Engineer: The target is segment polarity protein dishevelled homolog DVL-1: GPLGSDHSLNIVTVTLNMERHHFLGISIVGQSNDRGDGGIYIGSIMKGGAVAADGRIEPGDMLLQVNDVNFENMSNDDAVRVLREIVSQTGPISLTVAKATD

The starting antibody Fv, numbered sequentially along each chain: VH: QVQLQESGPGLVKPSETLSLTCTVSGYSIEERDLLGWIRQPPGKGLEWIGSIYVFSRENYNPSLKTRVTISVDTSKNQFSLKLSSVTAADTAVYYCARADTIRDGDISYEKLSFDIWGQGTMVTVSS VL: QSALTQPPSASGSPGQSVTISCTGTSSDVGRYFSVSWYQQHPGKAPKLMIYEDSKRPSGVPDRFSGSKSGNTASLTVSGLQAEDEADYYCSSFDRLLRAVFGGGTKLTVL

Analyst: Every structure and binding outcome here is computed, not measured.

Engineer: Heavy-chain E31 rests on target M46, heavy-chain D104 forms a salt bridge with target R84, and light-chain S34 grazes target S32. How would heavy-chain E31→P and D104→F, with light-chain S34→G, change engagement?

Analyst: They strengthen predicted engagement, making this the current lead. Heavy-chain F104 gives up the salt bridge but lies against V80, L83 and R84 on the target's helix. Covering that largely nonpolar patch plausibly helps, though the other mutations may contribute.

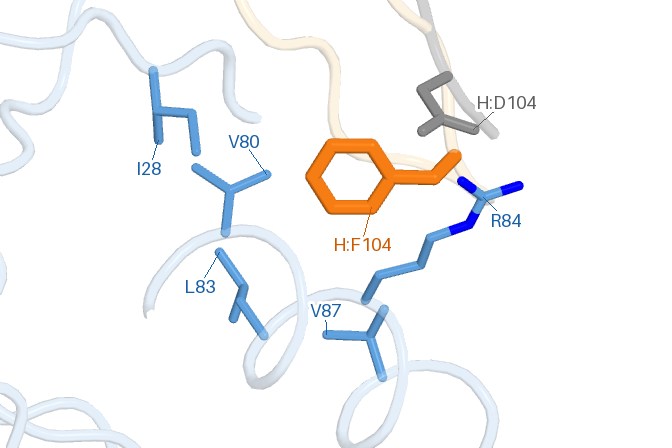
Heavy-chain D104→F near target V80, L83 and R84, with the old side chain gray, the new one orange and target residues blue. Only one of the repeated predictions is pictured each time, with dashes for its possible hydrogen bonds; the text follows the consensus of the predictions, so the two can differ.

Engineer: In CDR-H3, heavy-chain I107 touches target L24, I26, I28, L83 and V87, S108 pairs with the backbone of target I26 and I28, and Y109 and L112 meet target V29. Do I107→L, S108→Y, Y109→V and L112→I enhance binding?

Analyst: No, predicted binding falls sharply, and the candidate has no reliable placement. Reshaping so much of this loop may disrupt its pairing with the target's strand.

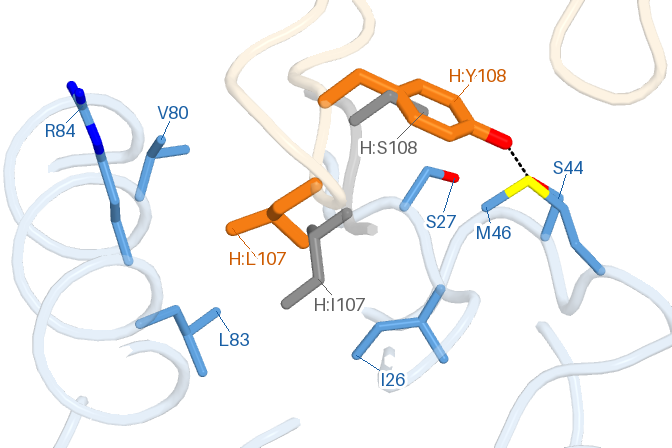
Heavy-chain I107→L and S108→Y near target I26, S27 and L83.

Engineer: Heavy-chain R32 touches target I26, heavy-chain F104 covers the helix patch, and light-chain R95 has no stable partner. Rank heavy-chain R32→K and F104→L, with light-chain R95→I, against the current lead.

Analyst: The lead is predicted to bind far more strongly. Leucine might fill the patch poorly, but without a trustworthy pose the cause stays open.

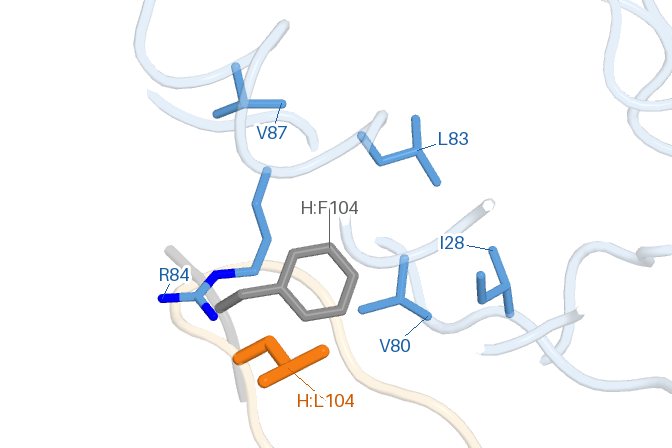
Heavy-chain F104→L near target V80, L83 and R84.

Engineer: Heavy-chain Y53 touches target S44, heavy-chain Y109 and E110 line the target strand around I28, and light-chain K55 brushes target D77. What do heavy-chain Y53→L, Y109→L and E110→Y, with light-chain K55→N, do to engagement?

Analyst: They weaken it greatly in the prediction, leaving no dependable pose. Tyrosine may crowd the strand at heavy-chain 110, where the backbone needs to approach target I28.

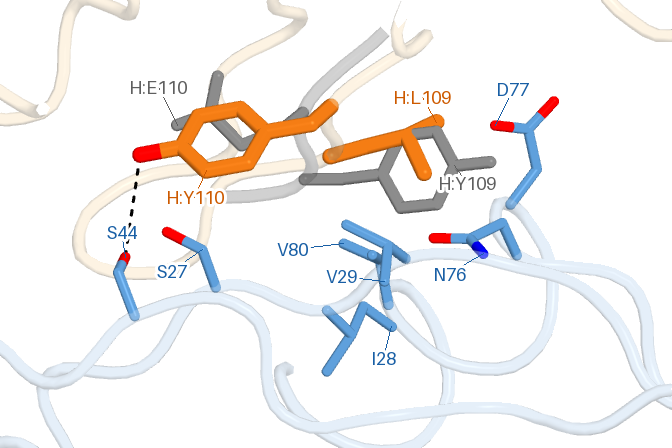
Heavy-chain Y109→L and E110→Y near target S27, I28, V29 and V80.

Engineer: Heavy-chain S56 hydrogen-bonds to target I45's backbone, while heavy-chain E110 and L112 both touch target V29. Does the candidate with S56→T, E110→R and L112→T bind better?

Analyst: No, it is expected to bind far worse, again without a settled pose. A long arginine beside the strand and less nonpolar cover for target V29 are both possible causes.

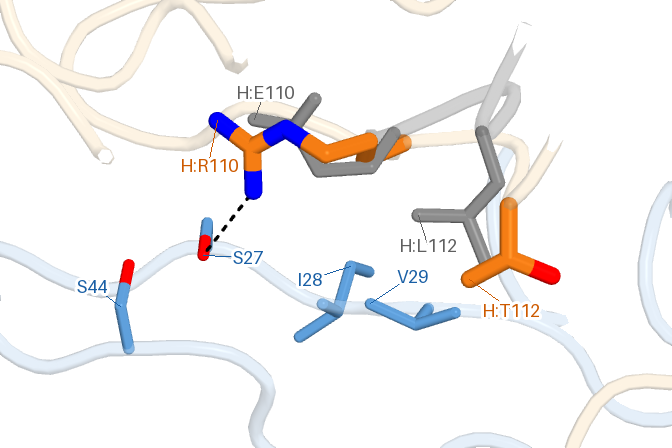
Heavy-chain E110→R and L112→T near target S27, I28 and V29.

Engineer: Heavy-chain R32 touches target I26, heavy-chain S108 and E110 pair with the target strand, and light-chain L96 has no regular contact. Which binds more strongly, the lead or heavy-chain R32→L, S108→A and E110→N with light-chain L96→F?

Analyst: The candidate appears stronger in the prediction and becomes the current lead. Heavy-chain L32 nestles among target G25, I26, S27, S44 and M46. Heavy-chain A108 rests on target S27 and N110 hydrogen-bonds to it, both preserving the backbone pairing. Light-chain F96 reaches target P2. Compact side chains probably fit this strand more snugly, although no mutation is isolated.

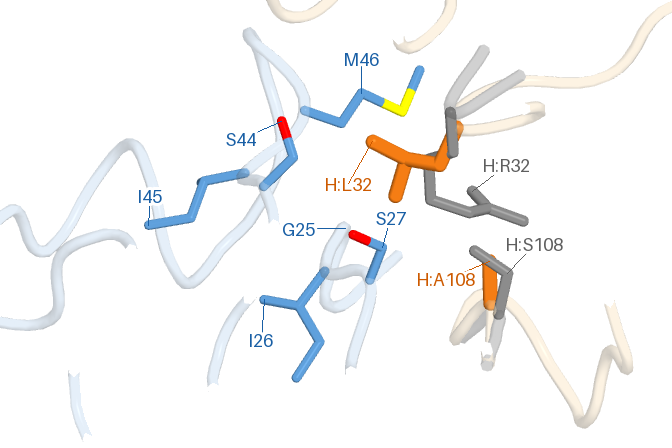
Heavy-chain R32→L and S108→A near target I26, S27, S44 and M46.

Engineer: Heavy-chain Y53 meets target S44, heavy-chain L112 meets target V29, and light-chain L97 meets target L3 and G43. How would heavy-chain Y53→M and L112→F, with light-chain L97→D, affect engagement?

Analyst: Modelled engagement weakens. Both heavy-chain replacements keep their partners, but light-chain D97 only skims target G43. Putting a charge where leucine packed may be costly.

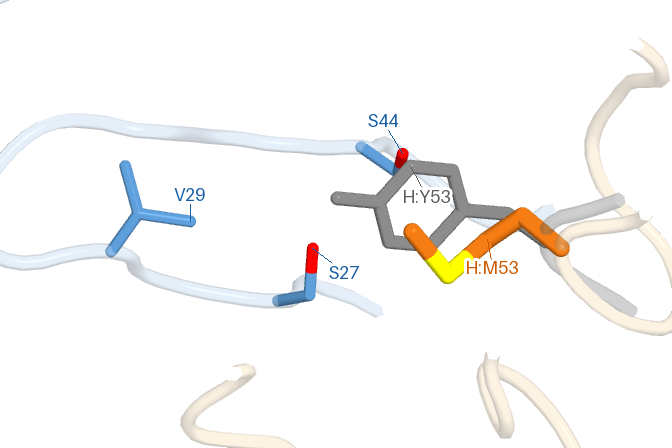
Heavy-chain Y53→M near target S27, V29 and S44.

Engineer: Heavy-chain F55 lies on target M46 and pairs with target K47's backbone. Light-chain R31 grazes target S32, and light-chain R95 now contacts target P2 and L3. Do heavy-chain F55→V and light-chain R31→N and R95→F enhance binding?

Analyst: No, they greatly reduce predicted binding. Heavy-chain V55 retains both contacts, but neither light-chain replacement holds the target, and heavy-chain I107 loses target L83. The damage may be spread across the interface.

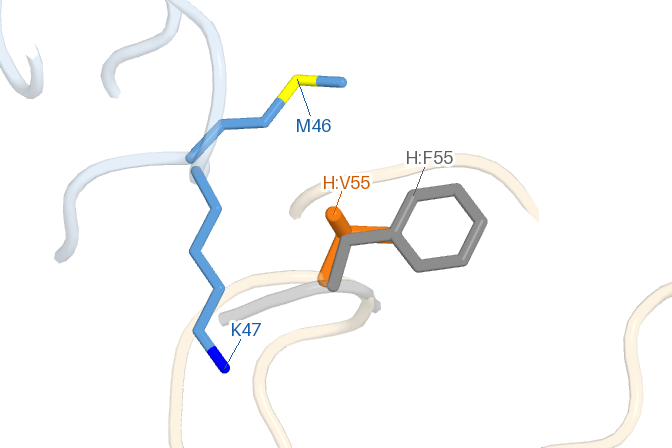
Heavy-chain F55→V near target M46 and K47.

Engineer: Heavy-chain P31 touches target M46, F104 covers target V80, L83, R84 and V87, and A108 rests on target S27. Light-chain G34 brushes target S32. Rank heavy-chain P31→E, F104→Y and A108→S, with light-chain G34→S, against the lead.

Analyst: The lead has the stronger computed binding. Heavy-chain Y104 loses target L83 and V87, and S108 no longer packs against target S27. Tyrosine's hydroxyl may suit the nonpolar patch poorly.

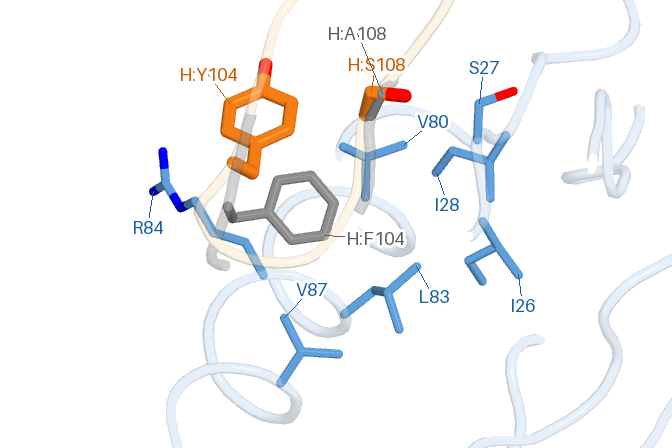
Heavy-chain F104→Y and A108→S near target S27, L83 and V87.

Engineer: Heavy-chain A108 sits on target S27, and Y109 on target I28, V29 and V80. Light-chain Y32 contacts target G4 and S32, and R95 target P2 and L3. How does engagement respond to heavy-chain A108→E and Y109→K with light-chain Y32→R and R95→Y?

Analyst: It is predicted to weaken. Heavy-chain E108 gains a hydrogen bond to target S27, but N110 loses its own, and K109 leaves target V29. Both light-chain positions lose their backbone bonds, so the losses probably outweigh the gain.

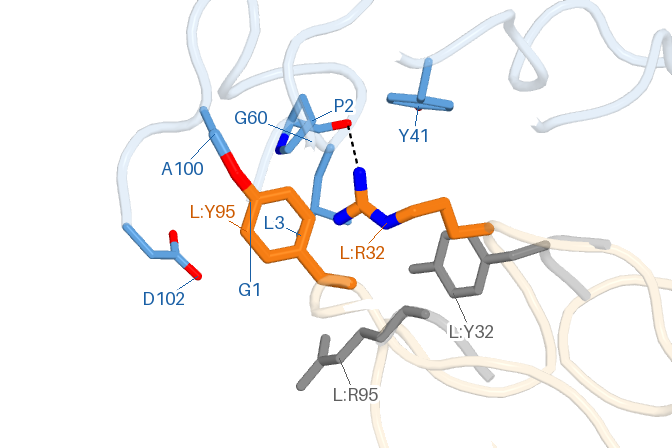
Light-chain Y32→R and R95→Y near target P2, L3, Y41 and A100.

Engineer: Heavy-chain F55 contacts target M46 and K47, light-chain G34 grazes target S32, and light-chain R95 and F96 touch target P2. Does heavy-chain F55→Y with light-chain G34→D, R95→K and F96→Y improve binding?

Analyst: No, predicted binding is about the same, so the lead stays. Light-chain D34 hydrogen-bonds to target S32 and K95 forms a salt bridge with target D102, but the P2 contacts disappear. These exchanges may cancel.

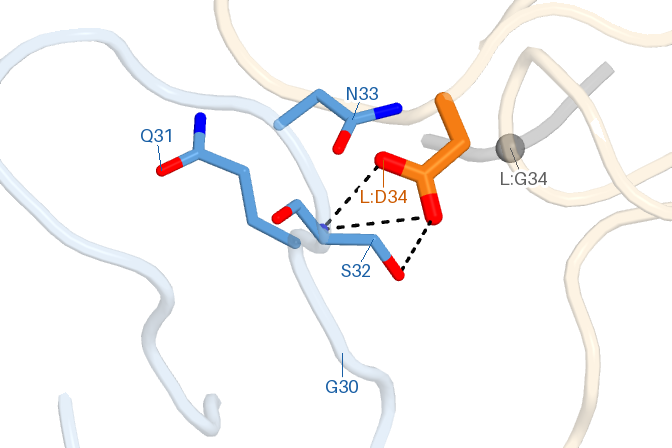
Light-chain G34→D near target Q31 and S32.

Engineer: Heavy-chain L32 sits among target I26, S44 and M46, heavy-chain F104 covers the helix patch, and light-chain L97 touches target L3 and G43. Which is stronger, the lead or heavy-chain L32→F and F104→Y with light-chain L97→V?

Analyst: The lead, by prediction. Heavy-chain F32 adds target I45, but the pose shifts, Y104 again misses target L83 and V87, and light-chain V97 makes little contact. The larger ring at heavy-chain 32 may displace its neighbors.

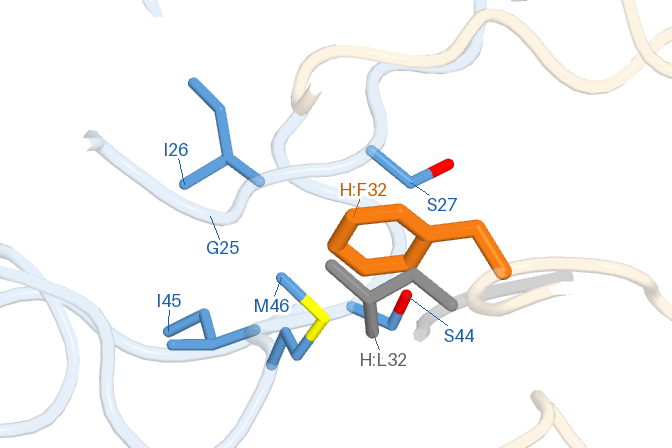
Heavy-chain L32→F near target I26, S44, I45 and M46.

Engineer: Heavy-chain F104 lies on the helix, I107 touches target L24, I26, I28 and L83, and A108 touches target S27. Light-chain F96 meets target P2. How would heavy-chain F104→Y, I107→V and A108→Y, with light-chain F96→L, change engagement?

Analyst: Computed engagement drops steeply. Heavy-chain V107 touches only target L83 and V87, and Y104 loses both. Heavy-chain Y108 keeps its backbone bonds, but its bulk may explain why L32 loses target G25 and S44.

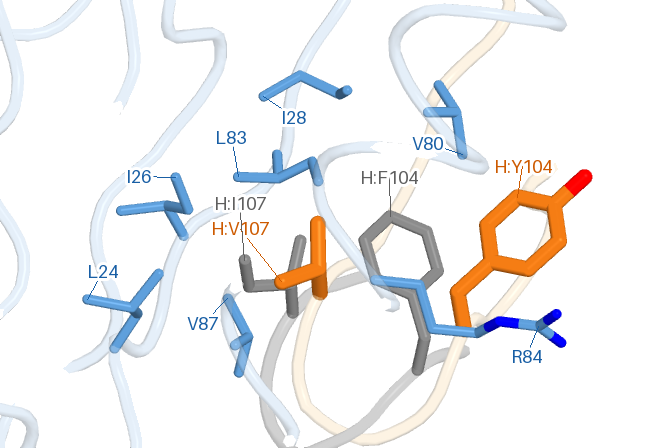
Heavy-chain I107→V and F104→Y near target I26, L83 and V87.

Engineer: Heavy-chain S56 hydrogen-bonds to target S44 and I45, light-chain Y32 pairs with target S32, and light-chain K55 forms a salt bridge with target D77. Do heavy-chain S56→I and light-chain Y32→Q and K55→R enhance binding?

Analyst: No, predicted binding is much lower. The salt bridge survives, but light-chain Q32 loses the backbone pairing. Heavy-chain I56, lacking a hydroxyl, trades both hydrogen bonds for contact with target M46, probably a poor exchange.

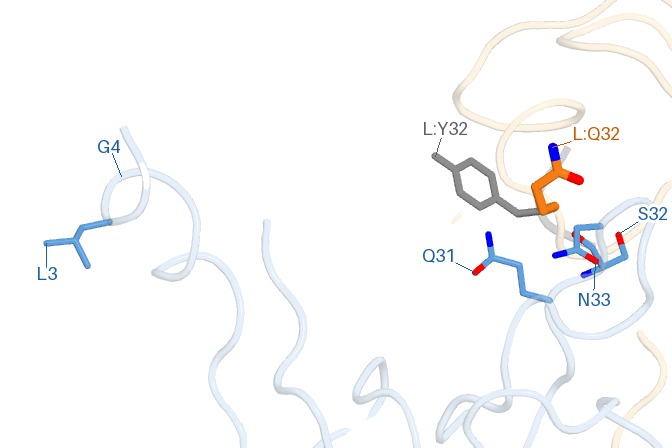
Light-chain Y32→Q near target G4, Q31 and S32.

Engineer: Heavy-chain S56 bonds to target S44 and I45, F104 covers the helix patch, and A108 meets target S27. Light-chain F33 touches target L3, V29, G30 and Q31. Rank heavy-chain S56→D, F104→D and A108→Y, with light-chain F33→L, against the lead.

Analyst: The lead is modelled as far stronger. The pose moves, and heavy-chain D104 regains the salt bridge to target R84 while losing L83 and V87. Heavy-chain Y108 loses its backbone bond to target I26, again suggesting crowding.

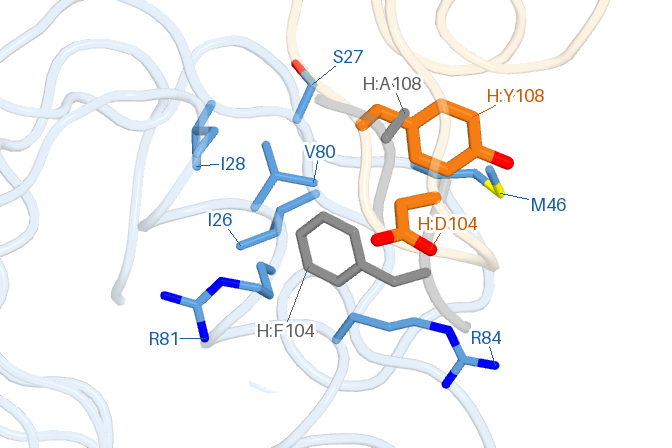
Heavy-chain F104→D and A108→Y near target I26, S27 and R84.

Engineer: Heavy-chain Y53 touches target S44, heavy-chain F104 the helix patch, and light-chain Y32 target G4 and S32. What happens to engagement with heavy-chain Y53→R and F104→M plus light-chain Y32→S?

Analyst: Predicted engagement is essentially unchanged, and the lead stays. Heavy-chain M104 reaches target I28, V80 and R84, so a flexible nonpolar side chain seems able to replace the ring. Light-chain S32 keeps the backbone pairing, which needs no particular side chain.

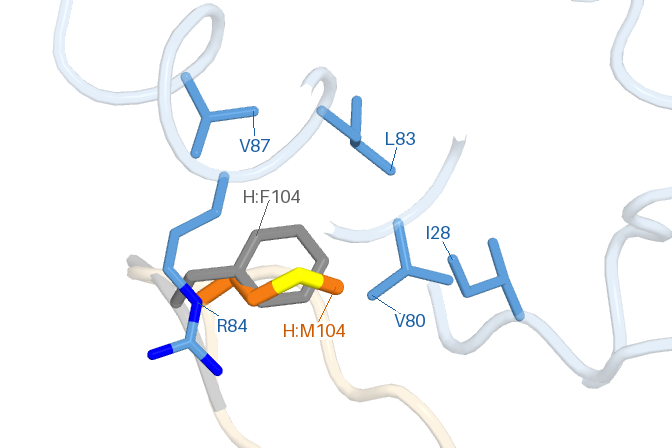
Heavy-chain F104→M near target I28, V80 and R84.

Engineer: Heavy-chain N59 has no lasting contact, heavy-chain I107 touches target L24, I26, I28 and L83, and light-chain F33 touches target L3 and V29 through Q31. Do heavy-chain N59→V and I107→V, with light-chain F33→L, enhance binding?

Analyst: Yes, they enhance predicted binding, and this becomes the current lead. Their own contacts don't explain it: heavy-chain V59 makes none, V107 keeps only target L24 and I26, and light-chain L33 makes only glancing contact. Elsewhere, heavy-chain D106 gains a backbone bond to target G25, and R57 reaches target G43 and P59. Smaller side chains may let the loops settle better.

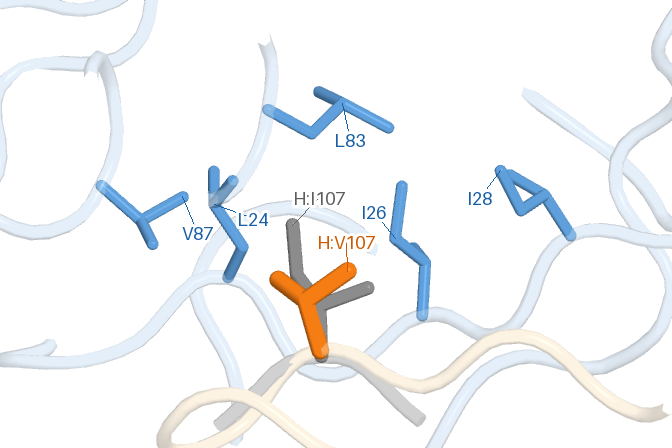
Heavy-chain I107→V near target L24, I26, I28 and L83.

Engineer: Heavy-chain S56 bonds to target I45, V107 touches target L24 and I26, and K111 has no stable partner. Light-chain R31 skims target L3 through S5. Rank heavy-chain S56→G, V107→I and K111→R, with light-chain R31→G, against the lead.

Analyst: The lead is expected to bind more strongly. Heavy-chain I107 adds target I28 and V87, but G56 loses its hydrogen bond and D106 loses its bond to target G25. Those bonds may matter more than extra packing.

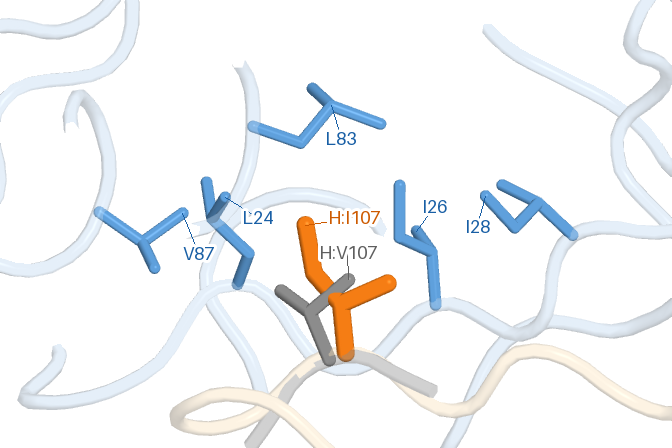
Heavy-chain V107→I near target L24, I26, I28 and V87.

Engineer: Which design is best overall?

Analyst: The current lead, with a confidently modelled interface and far better predicted binding than the start. It carries heavy-chain E31→P, R32→L, N59→V, D104→F, I107→V, S108→A and E110→N, plus light-chain F33→L, S34→G and L96→F.

Its sequence: VH: QVQLQESGPGLVKPSETLSLTCTVSGYSIEPLDLLGWIRQPPGKGLEWIGSIYVFSREVYNPSLKTRVTISVDTSKNQFSLKLSSVTAADTAVYYCARADTIRFGDVAYNKLSFDIWGQGTMVTVSS VL: QSALTQPPSASGSPGQSVTISCTGTSSDVGRYLGVSWYQQHPGKAPKLMIYEDSKRPSGVPDRFSGSKSGNTASLTVSGLQAEDEADYYCSSFDRFLRAVFGGGTKLTVL

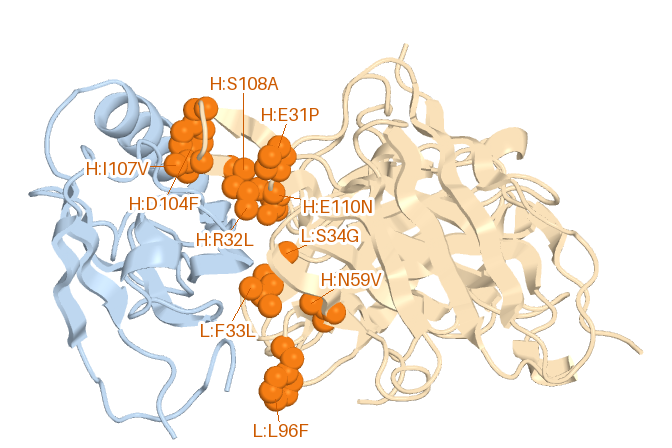
The whole final complex, with the target pale blue, the binder pale orange and side chains that differ from the start as orange spheres.

Engineer: What does this target want from a binder?

Analyst: The predictions favor a CDR-H3 whose backbone pairs with target G25, I26 and I28 through heavy-chain D106, A108 and N110. Along that stretch they favor a compact nonpolar residue at heavy-chain 107, alanine at 108, tyrosine at 109 reaching the helix, and a short polar side chain at 110 bonding to target S27.

Around it, they favor phenylalanine, or perhaps methionine, at heavy-chain 104 against target V80 and R84, leucine at heavy-chain 32 against target I26 and M46, serine at heavy-chain 56 for target I45's backbone, and leucine at light-chain 97 against target V29 and G43.

Because mutations came in groups, the cautions are inferences. The predictions discourage bulk at heavy-chain 108 or 110, tyrosine or aspartate at heavy-chain 104, and replacing heavy-chain S56, heavy-chain Y109 or light-chain L97.